# Recognizing a charged helix and its neighboring strand

A helix that mixes alanines with charged residues poses a problem for an antibody. The small methyl groups invite close packing, but any charge covered along the way needs a polar partner to replace the water it loses. Such a helix lies beside the amino-terminal segment of this target, a sigma 54 modulation/S30EA-like ribosomal protein from Actinocorallia, possibly a single domain of it.

Target sequence: MGPVTVHPGNRITPAMAAHAEARVAELLDGLGEPVLDATVRLSVLPDRGLPRPARARVSVRLRGRRVRAHAQAASPHGAVELMRARLAERLLRLG

Starting antibody Fv: VH: QVQLQQSGAELMKPGASVKISCKATGYIFTKYALAWVKQRPGHGLEWIGEINPGNGNTNYNEKFKGKATFTADTSSNTAYMQLSSLTSEDSAVYYCARTLGNNRIYKYWGQGTTLTVSS VL: DIQMTQTTSSLSASLGDRVTISCRASQDIDNFLNWYQQKPDGTVKLLIYYASLLRSGVPSRFSGSGSGTDYSLTISNLEQEDIATYFCQQAYSTPVTFGGGTKLEIK

Predicted starting complex, target first:
């Protein structure tokens, strides 16, 4: 239920997926235009030597357009917050 | 913006039934669950249950099964809660609330509907 | 069912004070914990979701913390508009349950 679907990948707990869903849902709920759907993909690469193994991606479908953002970070929470900031920036430019 | 507008106060006799409405505006009605919450004077908040307007699925708190019935009308973007076999224990303020997303975080609340059941 | 306990039912404080309202769950709820403000006129507002995330538009003097079974809402620099009853609510499992509320009065 809600316009946001999260697809958790490797090493993503239910709590991390819930965090991502809520953060993106709140941003989109403030837009003032209908959101038809949004998909978030979140994962952590298995290589522990990588400095930014967490990746978050979002694709948002609005009436007549689609907006995407992505980010990498040291943690899934960090990747979600950075991805959310980039999505917000791109939504403002289009709006 | 998102608004949940509830129907007005009700004064009812024991044994009757009442239907409280919650009209939603400012969002795609079928994309979010709506919950109903009871508040009696001097008591906390009680979750009655929820409805998914997109498919009509309901989830009732066991305590309210047989008491409350939820429906949703997607043509008017209005959710309803019917309370049956009213008693004085049903006297309360009733709220509808919309989720933030696919979760039970209630971001928007109706203004409340006061129900008084008097013998 | 998960029981939510707010042991302080009412609390009185001065303008400018910092207050902390506690909420305890009968089991681990993994930060699925929300805070609501109910004004005297009955208006209900989400303040905090997922234990510590501030709803957009809520003043930063509100903050949430905790984990597991123990959670807190902190209000710093109290203002007159903060006169309200504050409820915690778990979103971990159905039925959704609320704490009994903490009524905050100024003075």

All structures and effects on binding here are computed from models of the interface, not measured. Numbering runs sequentially along each chain. Antibody residues are labeled heavy-chain or light-chain, and the residues they contact belong to the target. Each mutant is made from the parent, the best design so far, and compared with it.

## The helix face and the amino terminus

Light-chain L53F alters a CDR-L2 leucine that rests against R23. The model suggests that this swap enhances recognition of the target. The phenylalanine keeps R23 and also reaches H19, probably because a broad ring can span both flat side chains. This mutant becomes the parent.

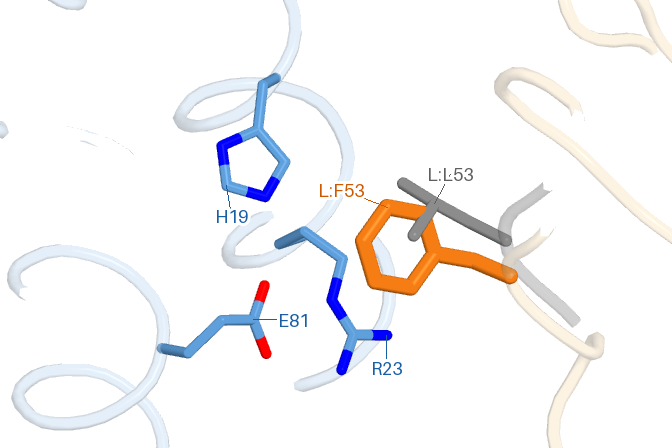
Light-chain L53F near H19, R23 and E81, with the old side chain gray, the new one orange and target residues blue. These views use one predicted model apiece and draw its polar contacts as dashes; the text counts only contacts that most of the models share.

Heavy-chain L100Y replaces a CDR-H3 leucine lying across A22, A25 and E26. The mutant looks like a large step backward in predicted binding. No reliable pose emerges, although one can infer that a tyrosine is too long to sit so close to the helix. The leucine stays.

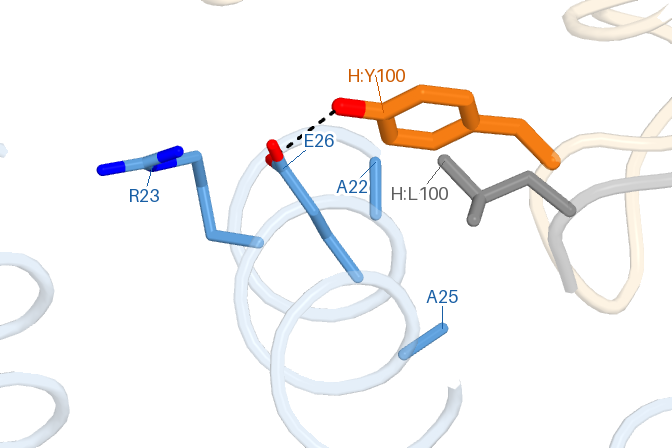
Heavy-chain L100Y near A22, R23, A25 and E26.

Heavy-chain N102Y changes a CDR-H3 asparagine that packs against M1 and E21 and hydrogen bonds to both. Computationally, this mutant binds less well than the parent. Its backbone bonds survive, but the side-chain bond to M1 and the packing on E21 go, as does the bond from heavy-chain N103 to E21. Despite new contacts with E26 elsewhere, the ring seems to disturb the loop, and the swap is dropped.

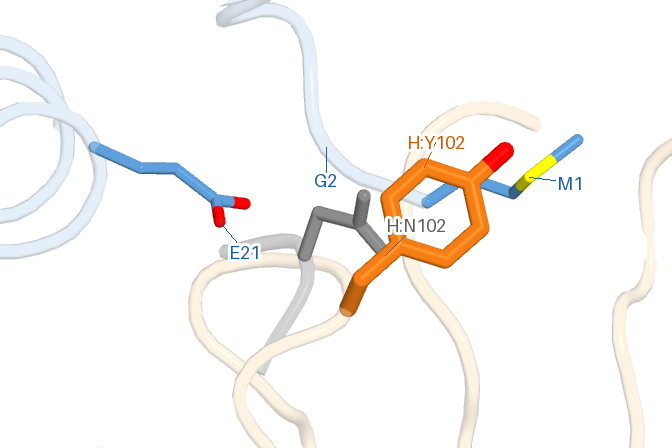
Heavy-chain N102Y near M1, G2 and E21.

Light-chain Y50H exchanges a CDR-L2 tyrosine that leans on H19. The swap seems to help predicted binding. Histidine keeps the packing and adds a hydrogen bond to H19, suggesting that the smaller ring places a polar atom more usefully. It joins light-chain F53 in the parent.

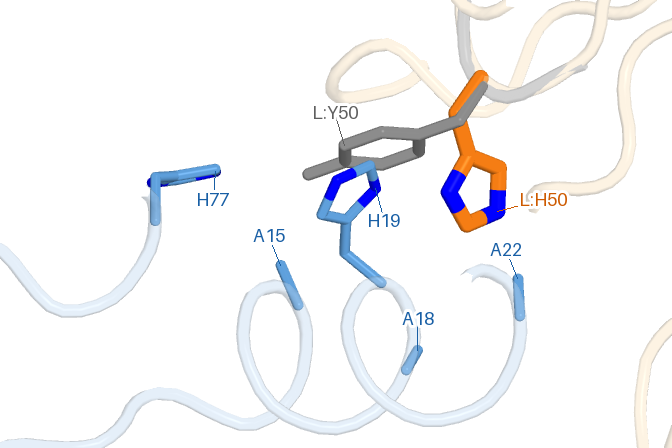
Light-chain Y50H near A15, A18, H19 and A22.

Heavy-chain N102T revisits the asparagine, which now packs on M1 and bonds to E21 through its backbone. The modelled grip neither tightens nor loosens. Threonine adds packing and a hydrogen bond at E21, while heavy-chain N103 loses its own bond there. Gains and losses appear to cancel, and the parent stands.

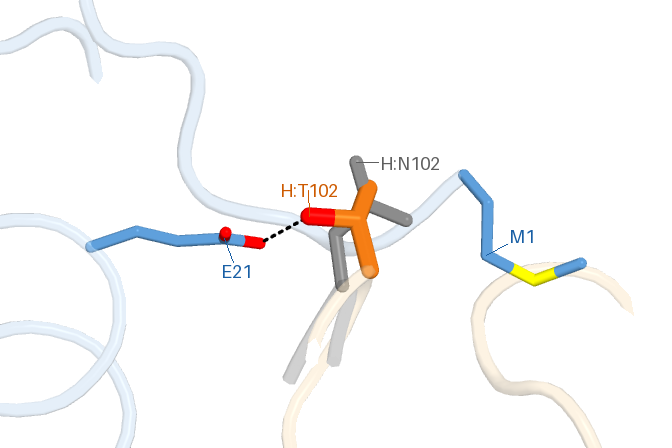
Heavy-chain N102T near M1 and E21.

## Between strand and helix, with the CDR-L2 flank

Heavy-chain G101N and light-chain L54A come together. The glycine only grazes E21 and A25, and the leucine only grazes E26. This mutant is predicted to be a better binder than the parent. The asparagine packs against G2, V4, E21 and A25 and hydrogen bonds to both E21 and the V4 backbone, while the alanine makes no lasting contact. Heavy-chain K107 gains a salt bridge to E26, though light-chain H50 trades its H19 bond for packing on A18. An amide linking strand to helix is a plausible explanation, but the swaps are not separated. Both are carried forward.

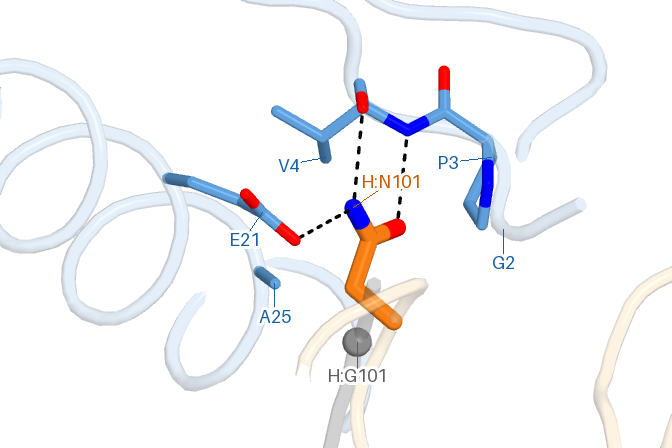
Heavy-chain G101N near G2, V4, E21 and A25.

Heavy-chain N101G removes that linking amide, and accompanying light-chain H50Y replaces the histidine lying against A18 and H19. The model suggests that the pair hinders recognition. Tyrosine packs on H19 and bonds to the A15 backbone, but glycine merely brushes the target. The vacated space may explain the decline, though either reversion could contribute. Neither is kept.

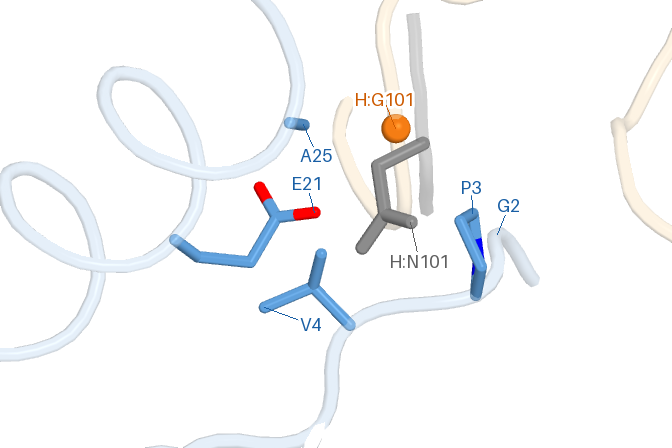
Heavy-chain N101G near G2, V4, E21 and A25.

## The rim and the CDR-H3 loop

Heavy-chain K31D is paired with light-chain F53L. The CDR-H1 lysine bonds to the backbones of G2 and L36, and the phenylalanine covers H19 and R23. In the predictions, this looks like a major setback. Aspartate keeps the G2 bond but cannot donate one to L36, and heavy-chain N102 loses its bond to E21. Leucine still touches both partners, presumably with less surface. The blame cannot be divided, and the parent is unchanged.

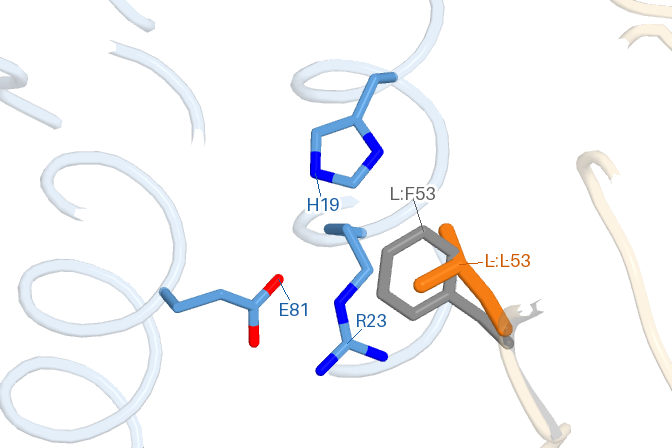
Light-chain F53L near H19, R23 and E81.

Heavy-chain I105R alters a CDR-H3 isoleucine that scarcely reaches A22. Computationally, the mutant binds far less well than the parent, and no dependable pose is found. So slight an original contact does not explain this, though the isoleucine may support the loop's shape. It is retained.

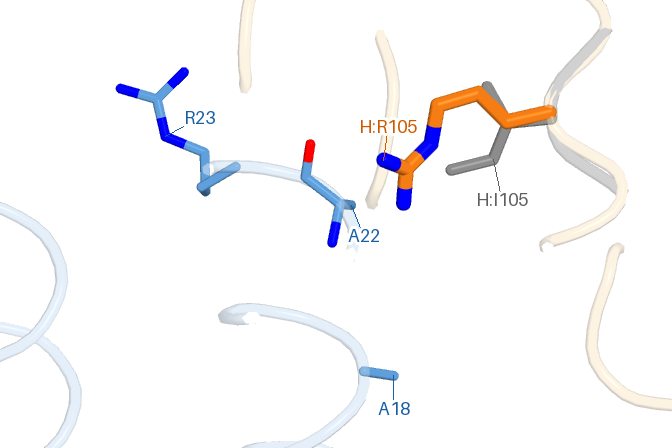
Heavy-chain I105R, overlaid on the parent's pose, near A18, A22 and R23.

Heavy-chain N103D changes a CDR-H3 asparagine that packs against E21 and hydrogen bonds to it. The swap seems to hurt predicted binding badly, leaving no trustworthy pose. Aspartate has nearly the same shape, so the likely cause is a hydrogen-bond donor giving way to a negative charge beside a glutamate. The asparagine stays.

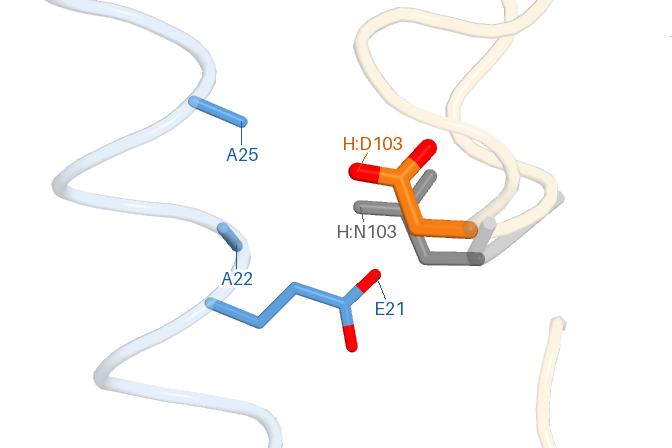
Heavy-chain N103D, overlaid on the parent's pose, near E21, A22 and A25.

Heavy-chain K31F, at the lysine bonded to G2 and L36, comes with light-chain D30S, at a CDR-L1 aspartate that just brushes A15. The computed grip is about the same. Phenylalanine gives up both bonds and packs on L36, while serine has no steady contact. Nonpolar packing may compensate at this edge, but the parent is kept.

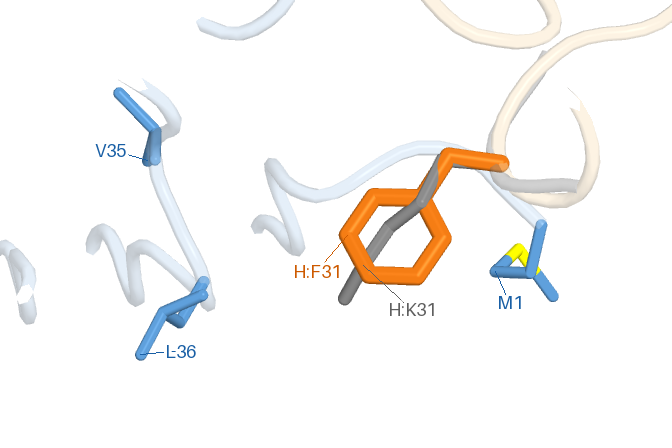
Heavy-chain K31F near M1, V35 and L36.

Heavy-chain R98N removes a CDR-H3 salt bridge to D29, while light-chain F53Y adds a hydroxyl to the ring over H19 and R23. The mutant is predicted to be a much worse binder than the parent, with no credible pose. Losing the charge pair is a reasonable suspect, though the hydroxyl cannot be cleared. Both swaps are dropped.

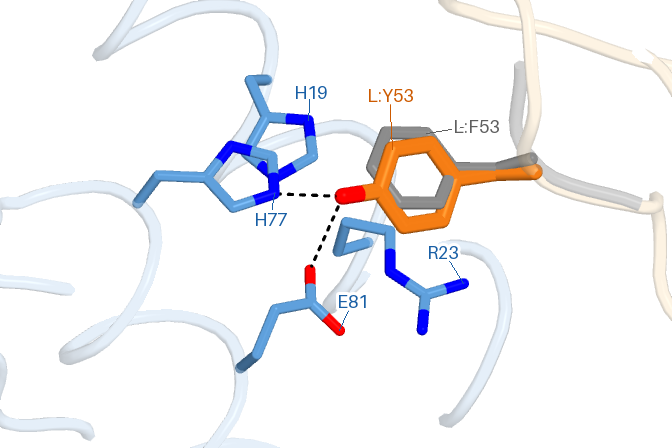
Light-chain F53Y near H19, R23, H77 and E81.

Heavy-chain N102Y returns in the present parent, where the asparagine packs on M1 and bonds through its backbone to E21. The model suggests that it strongly hinders recognition. Tyrosine retains only the M1 packing, and heavy-chain L100 loses contact with D29. Since threonine was tolerated earlier, bulk is the likely difficulty. The asparagine remains.

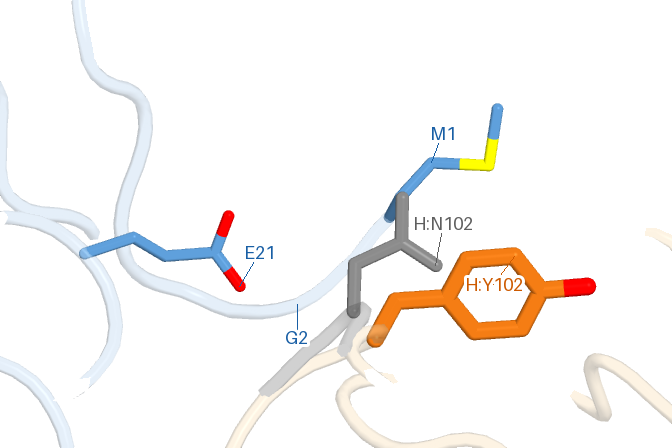
Heavy-chain N102Y near M1, G2 and E21.

Heavy-chain N101I replaces the amide that touches G2, V4, E21 and A25. This looks like a steep decline in predicted binding. Isoleucine packs only on E21 and A25, both hydrogen bonds vanish, and the pose shifts, costing heavy-chain K31 and Y32 their contacts. Filling this space is apparently insufficient without polar groups, and the swap is discarded.

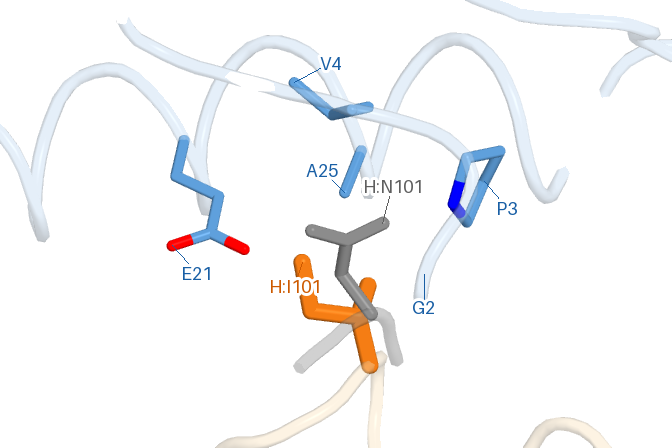
Heavy-chain N101I near G2, V4, E21 and A25.

## The framework tyrosine and its heavy-chain counterparts

Heavy-chain R98S, at the arginine paired with D29, comes with light-chain Y49H. This framework tyrosine lies across A22, R23 and E26 and hydrogen bonds to R23. Computationally, the mutant binds far more poorly than the parent and has no convincing pose. Serine cannot form the salt bridge and histidine has less reach, so either could be responsible. Neither is adopted.

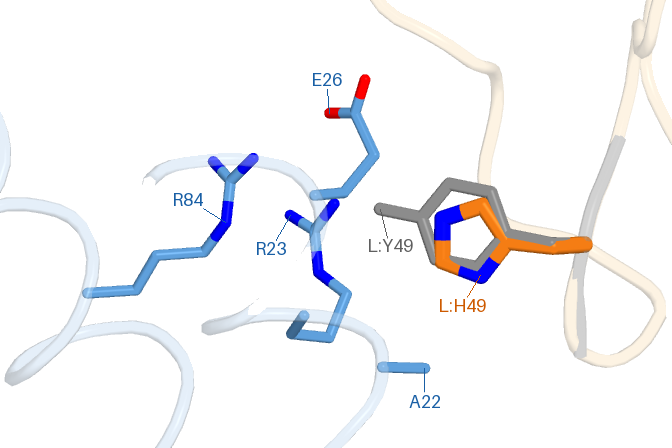
Light-chain Y49H, overlaid on the parent's pose, near A22, R23, E26 and R84.

Heavy-chain L100Y is combined with light-chain Y49Q. The leucine now covers A22, A25, E26 and D29, and the tyrosine still spans A22, R23 and E26. The pair seems to hurt predicted binding severely, and no pose can be trusted. Heavy-chain L100Y alone did similar damage earlier, so this says little about the glutamine. The parent stands.

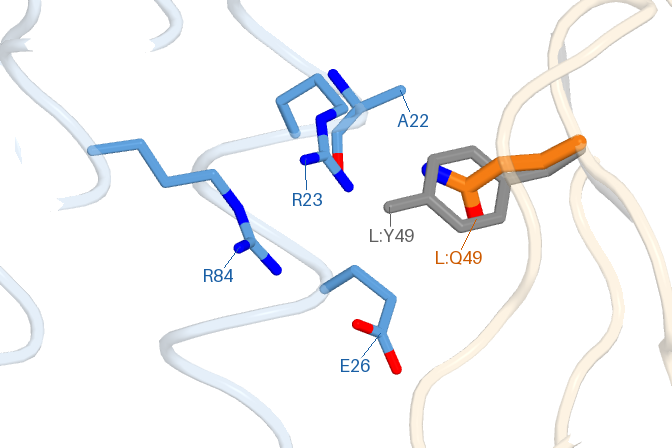
Light-chain Y49Q, overlaid on the parent's pose, near A22, R23, E26 and R84.

## What this target wants

The best design carries heavy-chain G101N and light-chain Y50H, L53F and L54A. It is predicted to bind far better than the starting antibody, with a confidently modelled interface.

Final sequence: VH: QVQLQQSGAELMKPGASVKISCKATGYIFTKYALAWVKQRPGHGLEWIGEINPGNGNTNYNEKFKGKATFTADTSSNTAYMQLSSLTSEDSAVYYCARTLNNNRIYKYWGQGTTLTVSS VL: DIQMTQTTSSLSASLGDRVTISCRASQDIDNFLNWYQQKPDGTVKLLIYHASFARSGVPSRFSGSGSGTDYSLTISNLEQEDIATYFCQQAYSTPVTFGGGTKLEIK

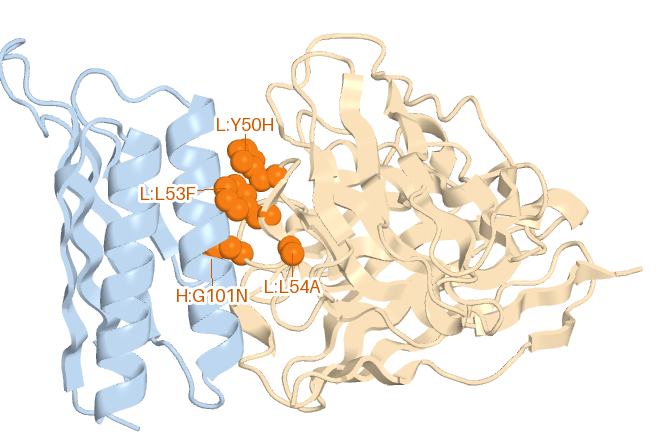
The final complex, with the target pale blue, the antibody pale orange and side chains that differ from the start as orange spheres.

The predictions favor a CDR-H3 with compact, neutral polar side chains around E21: asparagine at heavy-chain 101 to reach the V4 backbone, asparagine or threonine at 102, and asparagine at 103. Heavy-chain L100 suits the alanines of the helix face. Heavy-chain R98, K107 and Y108 meet D29, with the lysine also pairing with E26, although none of the three was changed alone.

On the light chain, the favored surface is a set of rings: Y49 across A22, R23 and E26, H50 against H19, and F53 over H19 and R23. Heavy-chain 31 and light-chain 30 appear more permissive, at least for phenylalanine and serine together.

The models argue against tyrosine at heavy-chain 100 or 102, isoleucine at 101, aspartate at 103 and arginine at 105. More tentatively, since the evidence comes from paired swaps, they discourage aspartate at heavy-chain 31 and the loss of heavy-chain R98 or light-chain Y49.